Fitting a minibinder to a putative sensory transduction regulator from Orbus

A surface that mixes hydrocarbon side chains with carboxylates poses two problems at once: a binder must shield the first from water without leaving the second buried and unpaired. The largely helical site on this putative sensory transduction regulator from Orbus was such a surface.

Target sequence: MTELSQIAQWLNKMNVDFYQDEDDFTIHLSYLQKIDGIYEAKIELIDDILKVVITAQIKLSAIISLMAELSQINQSIYFTKIYLDIVDDSEPKIIFTYAIHAADDLTFNQFSLSLASVEEEALQVIGELNSCELLNNKCRDTHQSIVPLVFH

Starting minibinder of 94 residues: PSEEELKERALRLFLKKVESDPELRRKFERLGPLEVRVVKVKDLGPGGRLLANVRVRFENAPIPHEFLIFVDAKGEVAVLSEREISEEEFAENN

Predicted structure:
């Protein structure tokens, strides 16, 4: 039986930043939420299912093109399920999820590989969307530097 | 580790990937790298997990390129995306 405290121990072993929600089933992956274009990154453990969720906020103008490309995007990835959360006039989101059984035999190595797979697939798509200016990144200042400090 | 150390590691692992990956090696041999810079690195976790931007000026390409890479826990590099960038963008540290 894998418990949320075990997941937290593994994240500590990886020396990554996270915090537990006030609920008993959610860990927030703050080290990923710092990545430009990521709205939310978390792990949920409910009914012996461990689910990694990475969320990016997209522009309203990106919804139709992403709906048209979603099947192709999903074909380009292997582990992660991708869907759009497009509730009207709210902040539309693209959501990356990966769920695994955690009842027995989940090891640190299996956890680490699963997390890496989600990170790679989500970061690939998020990076590509960001390069195409489809993400709602709160004013684009995370990719602009007006001070080329190293190379004046 | 310092930012400089992470950039040095990201550059070393990126170049190792170019040498070890036949498609990237062939591309770099054809295009002729003149300058390769890591302009930004983000430590994503223990064991060398990181996100990095690598800018490359090529002899045989009209404009510079930018690679987005993920370094996994084993130090291997995945090139997550590649796009063309302006000369001004190439010169900037970001």
């Amino acid at each position: 039986m894998t418990e949320l405290s075990q997941i937290a121990q593994w994240l500590n072993k990886m020396n990554v930043d996270f915090y537990q929600d006030e609920d008993d089933f959610t860990i927030h992956l703050s080290y990923l939420q710092k990545i430009d274009g990521i709205y939310e990154a978390k792990i949920e453990l409910i009914d012996d299912i461990l689910k990694v969720v990475i969320t990016a906020q997209i522009k309203l103008s990106a919804i139709i093109s992403l709906m048209a490309e979603l099947s192709q995007i999903n074909q380009s990835i292997y582990f992660t399920k991708i869907y759009l959360d497009i509730v009207d006039d709210s902040e539309p989101k693209i959501i990356f999820t990966y769920a695994i059984h955690a009842a027995d035999d989940l090891t640190f190595n299996q956890f680490s590989l699963s997390l890496a797979s989600v990170e790679e697939e989500a970061l690939q798509v998020i990076g590509e969307l960001n390069s195409c200016e489809l993400l709602n990144n709160k004013c684009r200042d995370t990719h602009q530097s007006i001070v080329p400090l190293v190379f004046h | 580790p310092s930012e400089e150390e992470l950039k040095e590691r990201a550059l070393r692992l990126f170049l190792k990937k170019v040498e070890s990956d036949p498609e990237l090696r062939r591309k770099f041999e054809r295009l002729g790298p003149l300058e390769v810079r890591v302009v930004k690195v983000k430590d994503l976790g223990p064991g060398g997990r990181l996100l990095a931007n690598v800018r490359v000026r090529f002899e045989n390409a009209p404009i510079p390129h930018e690679f987005l890479i993920f370094v996994d826990a084993k130090g291997e590099v995945a090139v997550l995306s590649e796009r063309e960038i302006s000369e001004e963008e190439f010169a900037e540290n970001n």

All structures and binding effects described here were predicted by computation, and none was measured.

The starting binder met the target through four strands. Its K42 lay against target I35, and its R49 formed a salt bridge with target E119. Binder F70 covered target E120 and L123, binder L80 rested on target L123 and Q124, and binder R83 touched target S131. Each trial altered the best design so far, called the parent, and was compared with it. Residues belong to the binder unless marked as the target's.

1. Computed scoring of E3L placed it below the parent. E3, in the first helix, had no steady contact with the target, and the leucine variant could not be placed on the target with confidence. The contacts did not explain the loss.

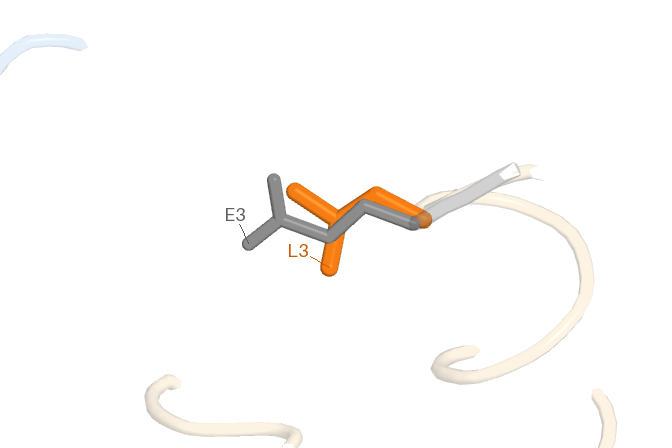
E3L overlaid on the parent's pose, with the old side chain gray and the new one orange; target residues, blue in close-ups, are too distant to appear. Here and below, any dashes link polar atoms that lie close in one sampled model; a bond that most other predictions lack is treated as absent in the text.

2. Bearing L68I/E92R/N94R, the binder was predicted to bind less strongly. L68, on strand 3, had grazed target L123 and G127. Of the two loop residues, E92 had brushed target S145 and N94 had made no lasting contact. No reliable pose emerged, and the effect of a β-branched residue on the strand could not be separated from that of added positive charge at the tail.

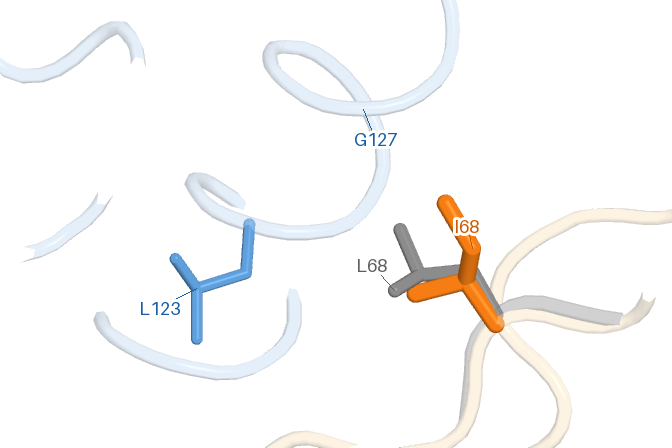
L68I overlaid on the parent's pose, with target L123 and G127.

3. For predicted binding, L44A was detrimental. L44, on strand 1, had touched target E119 and L123 only lightly, yet trimming it to a methyl group left the pose uncertain. The leucine may have helped exclude water or supported neighbouring side chains.

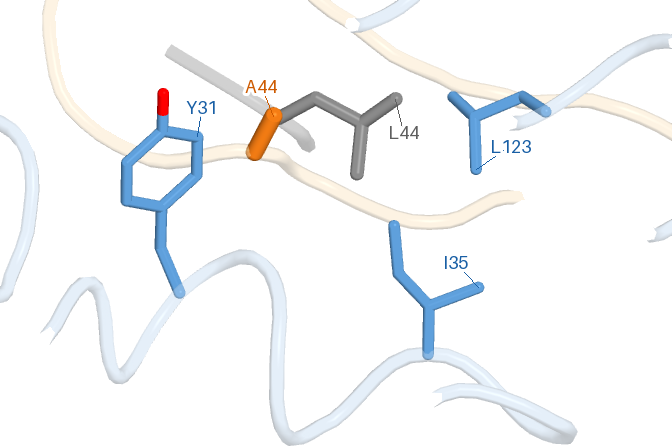
L44A overlaid on the parent's pose, with target Y31, I35 and L123.

4. Modelling ranked F70S below the parent. The phenyl ring on strand 3 had covered target E120 and L123, whereas the serine variant found no dependable placement. A small hydroxyl side chain probably could not replace that broad nonpolar face.

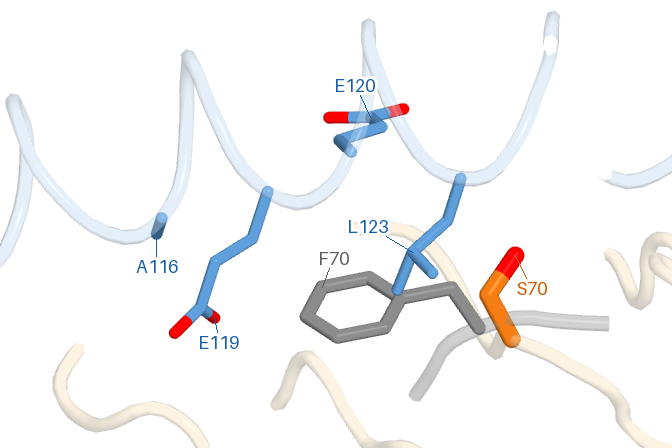
F70S with target A116, E119, E120 and L123.

5. With G45K/F70M/N93M, the binder was expected to bind more weakly. G45, on strand 1, had skimmed target M14, while loop residue N93 had no steady partner. Removal of the ring over target E120 and L123 again coincided with an uncertain pose, consistent with a need for phenylalanine at position 70, although the other substitutions could also have been responsible.

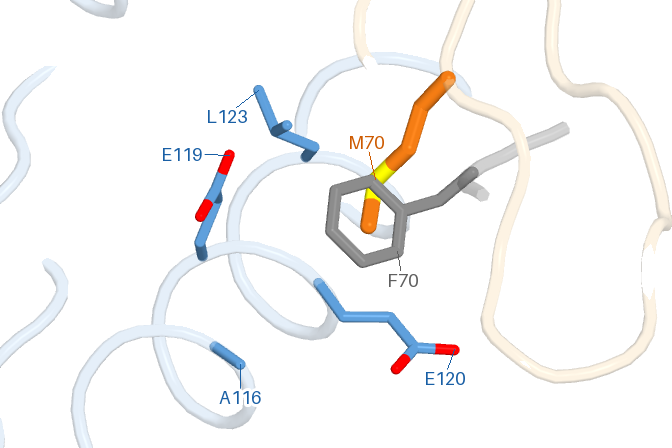
F70M with target A116, E119, E120 and L123.

6. For computed binding, K42N/L68Y/L80N was beneficial, and this variant became the parent. N42 kept the contact with target I35. Y68 packed against target G127, which leucine had only grazed, plausibly because a glycine leaves room on a helix for a flat ring. N80, on strand 4, traded leucine's packing for light contact with target L123, Q124 and E128. The pose shifted, giving K40 a salt bridge with target D36 and bringing R49 against target A116 and L51 against target I35. This trial alone could credit no single substitution.

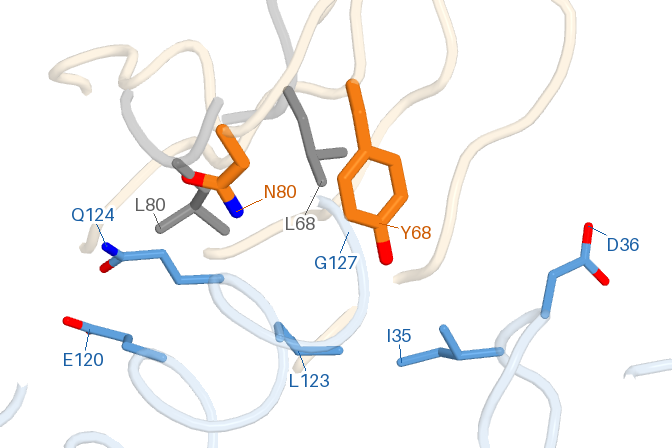
L80N and L68Y with target I35, D36, E120, L123, Q124 and G127.

7. Computed scoring put N42W far below the parent. Asparagine on strand 1 had fitted against target I35, but tryptophan yielded no trustworthy pose. Although an indole can pack well on isoleucine, it was probably too bulky for the space beside this target loop.

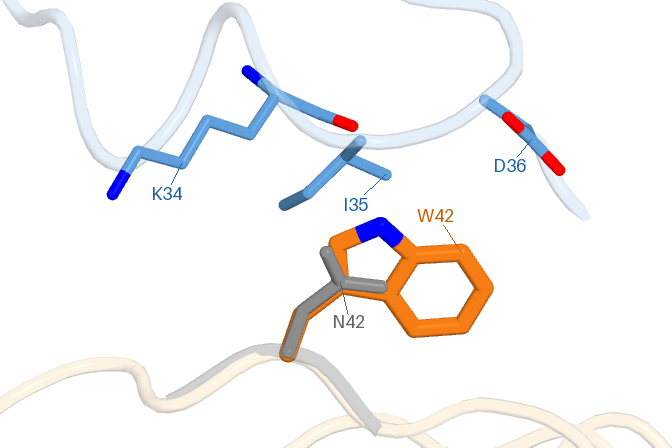
N42W overlaid on the parent's pose, with target K34, I35 and D36.

8. Bearing P46F, the binder was predicted to bind with about the same strength. The loop proline had rested on target M14. In a shifted pose, phenylalanine kept that contact, reached target S112 and made a backbone-to-backbone hydrogen bond with target M14. Losing proline's rigidity may have offset these additions, and the substitution was not kept.

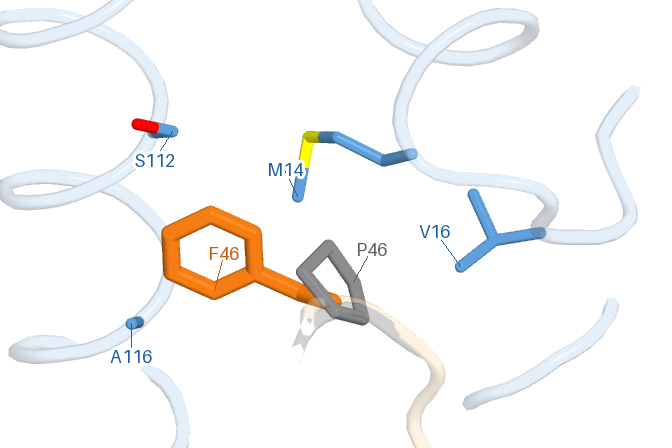
P46F with target M14, V16, S112 and A116.

9. For modelled binding, L51Y was beneficial, and it was carried forward. Leucine on strand 2 had contacted target I35, whereas tyrosine spanned target I35 and L123. The pose shifted, and hydrogen bonds formed from N53 to target D36 and from N80 to the backbone of target L123. The longer aromatic side chain apparently joined two hydrophobic spots into one packed surface.

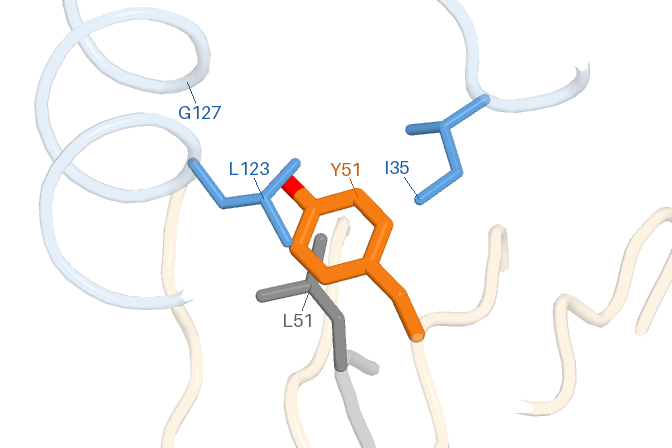
L51Y with target I35, L123 and G127.

10. The calculation placed I63N about level with the parent, which was retained. Neither side chain at this loop position made steady contact with the target, so the change in polarity presumably mattered little to the interface.

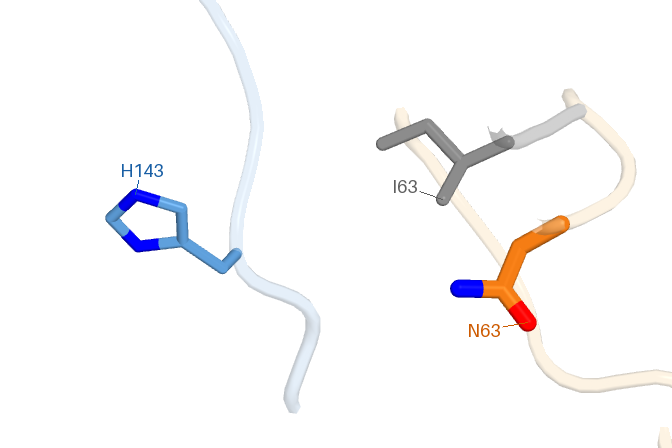
I63N with target H143.

11. Carrying R49L/S81L/R83Q, the binder was predicted to bind far less strongly. R49, on strand 2, had packed against target A116 and paired with target E119. On strand 4, S81 had lain against target G127 and hydrogen-bonded to its backbone, while R83 had sat near the like charge of target R140. The variant had no reliable pose. Loss of the salt bridge or crowding by L81 could have outweighed any relief of repulsion, but these effects were not separated.

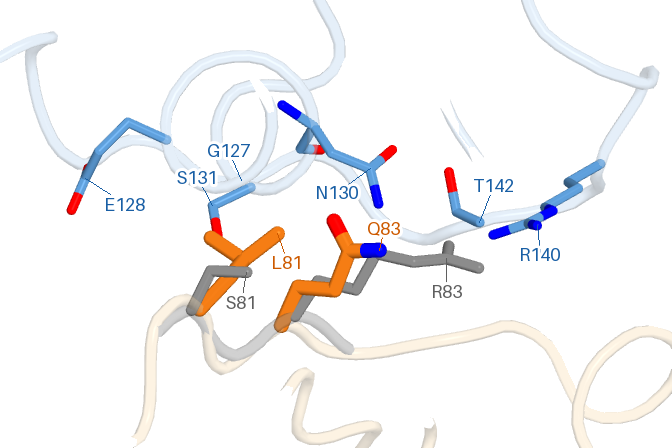
S81L and R83Q overlaid on the parent's pose, with target G127, E128, N130, S131, R140 and T142.

12. For predicted binding, N42K was strongly detrimental. Restoring the original lysine in place of the asparagine on target I35 left the binder without a convincing placement. Together with the tryptophan result, this suggested that the interface now needed a compact side chain here.

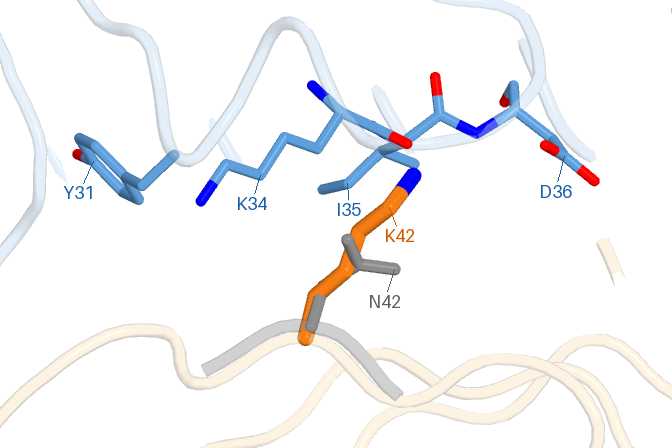
N42K overlaid on the parent's pose, with target Y31, K34, I35 and D36.

13. Computed scoring placed S81G far above the parent, and it was adopted. Glycine gave up serine's packing and hydrogen bond at target G127, and only brushed target G127 and S131. However, Y68 gained packing on target N130 and N80 on target Q124, although E66 came near the like charge of target D36. Removing the side chain probably let strand 4 settle better against the target helix, which would have been worth more than the hydrogen bond.

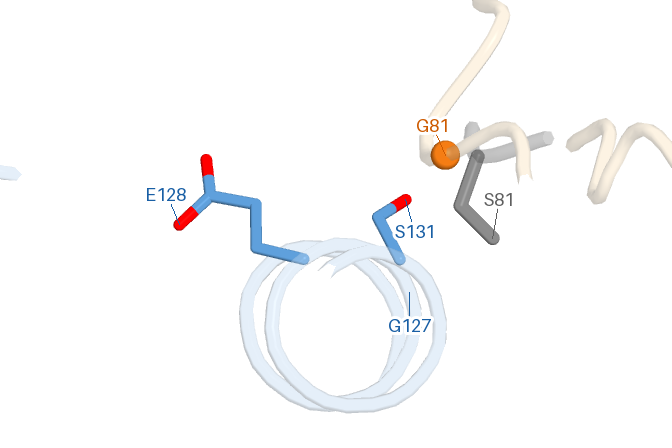
S81G with target G127, E128 and S131.

14. Bearing N42K, now alongside G81, the binder was expected to bind far less strongly. Asparagine's contact with target I35 again gave way to an uncertain pose. The change on strand 4 had evidently not made the long, charged lysine acceptable.

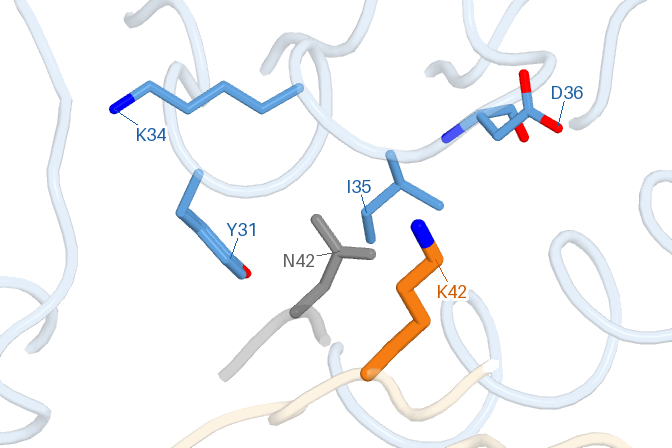
N42K with target Y31, K34, I35 and D36.

15. For modelled binding, E92P was essentially neutral, and the parent stood. Neither residue in this terminal loop held a steady target contact. E66 no longer lay close to target D36, but easing that apparent repulsion brought no clear benefit.

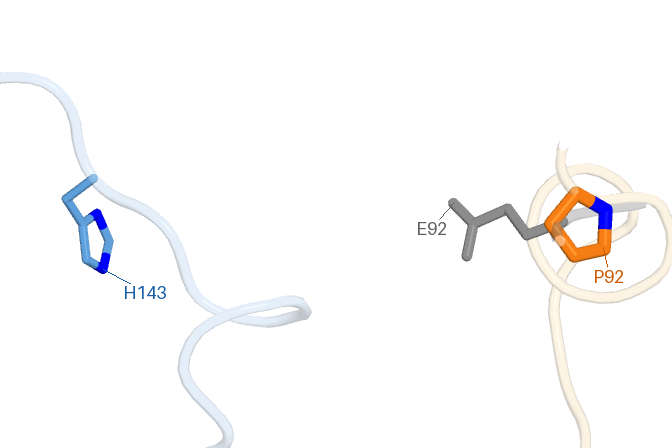
E92P with target H143.

The best design, from trial 13, carried K42N/L51Y/L68Y/L80N/S81G. It ranked far above the start in predicted binding, and its interface was modelled with confidence.

Final sequence: PSEEELKERALRLFLKKVESDPELRRKFERLGPLEVRVVKVNDLGPGGRLYANVRVRFENAPIPHEFYIFVDAKGEVAVNGEREISEEEFAENN

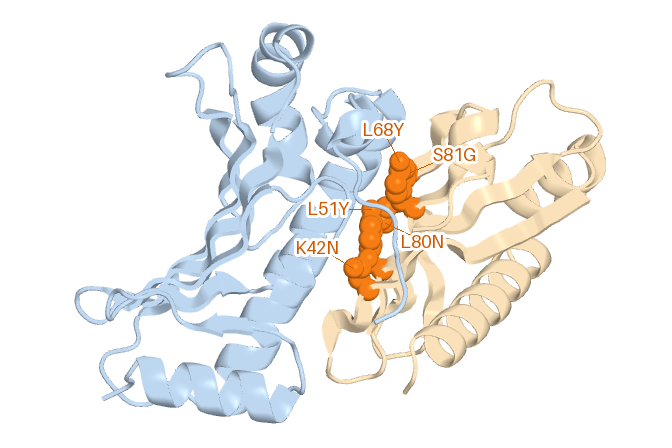
The final complex, with the target pale blue, the binder pale orange and side chains that differ from the start as orange spheres.

Overall, the predictions favored aromatic packing surrounded by polar contacts. Y51 bridged target I35 and L123, F70 covered target E120 and L123, and Y68, never tested alone, met target N130. L44 and P46 extended the packing to target Y31 and M14, respectively. The target's acids found partners: K40 and N53 at target D36, R49 at target E119 and R83 at target E133, though their separate contributions were not established.

Where the fit appeared close, the predictions favored small residues: asparagine at 42 against target I35 and glycine at 81 opposite target G127, next to an N80 that hydrogen-bonded to the target's backbone. They disfavored lysine or tryptophan at 42 and the trimming of L44 or F70. Leucine at 49 or 81 was suspect, but only on the evidence of a combined trial. Substitutions at positions without steady target contact offered no predicted gain.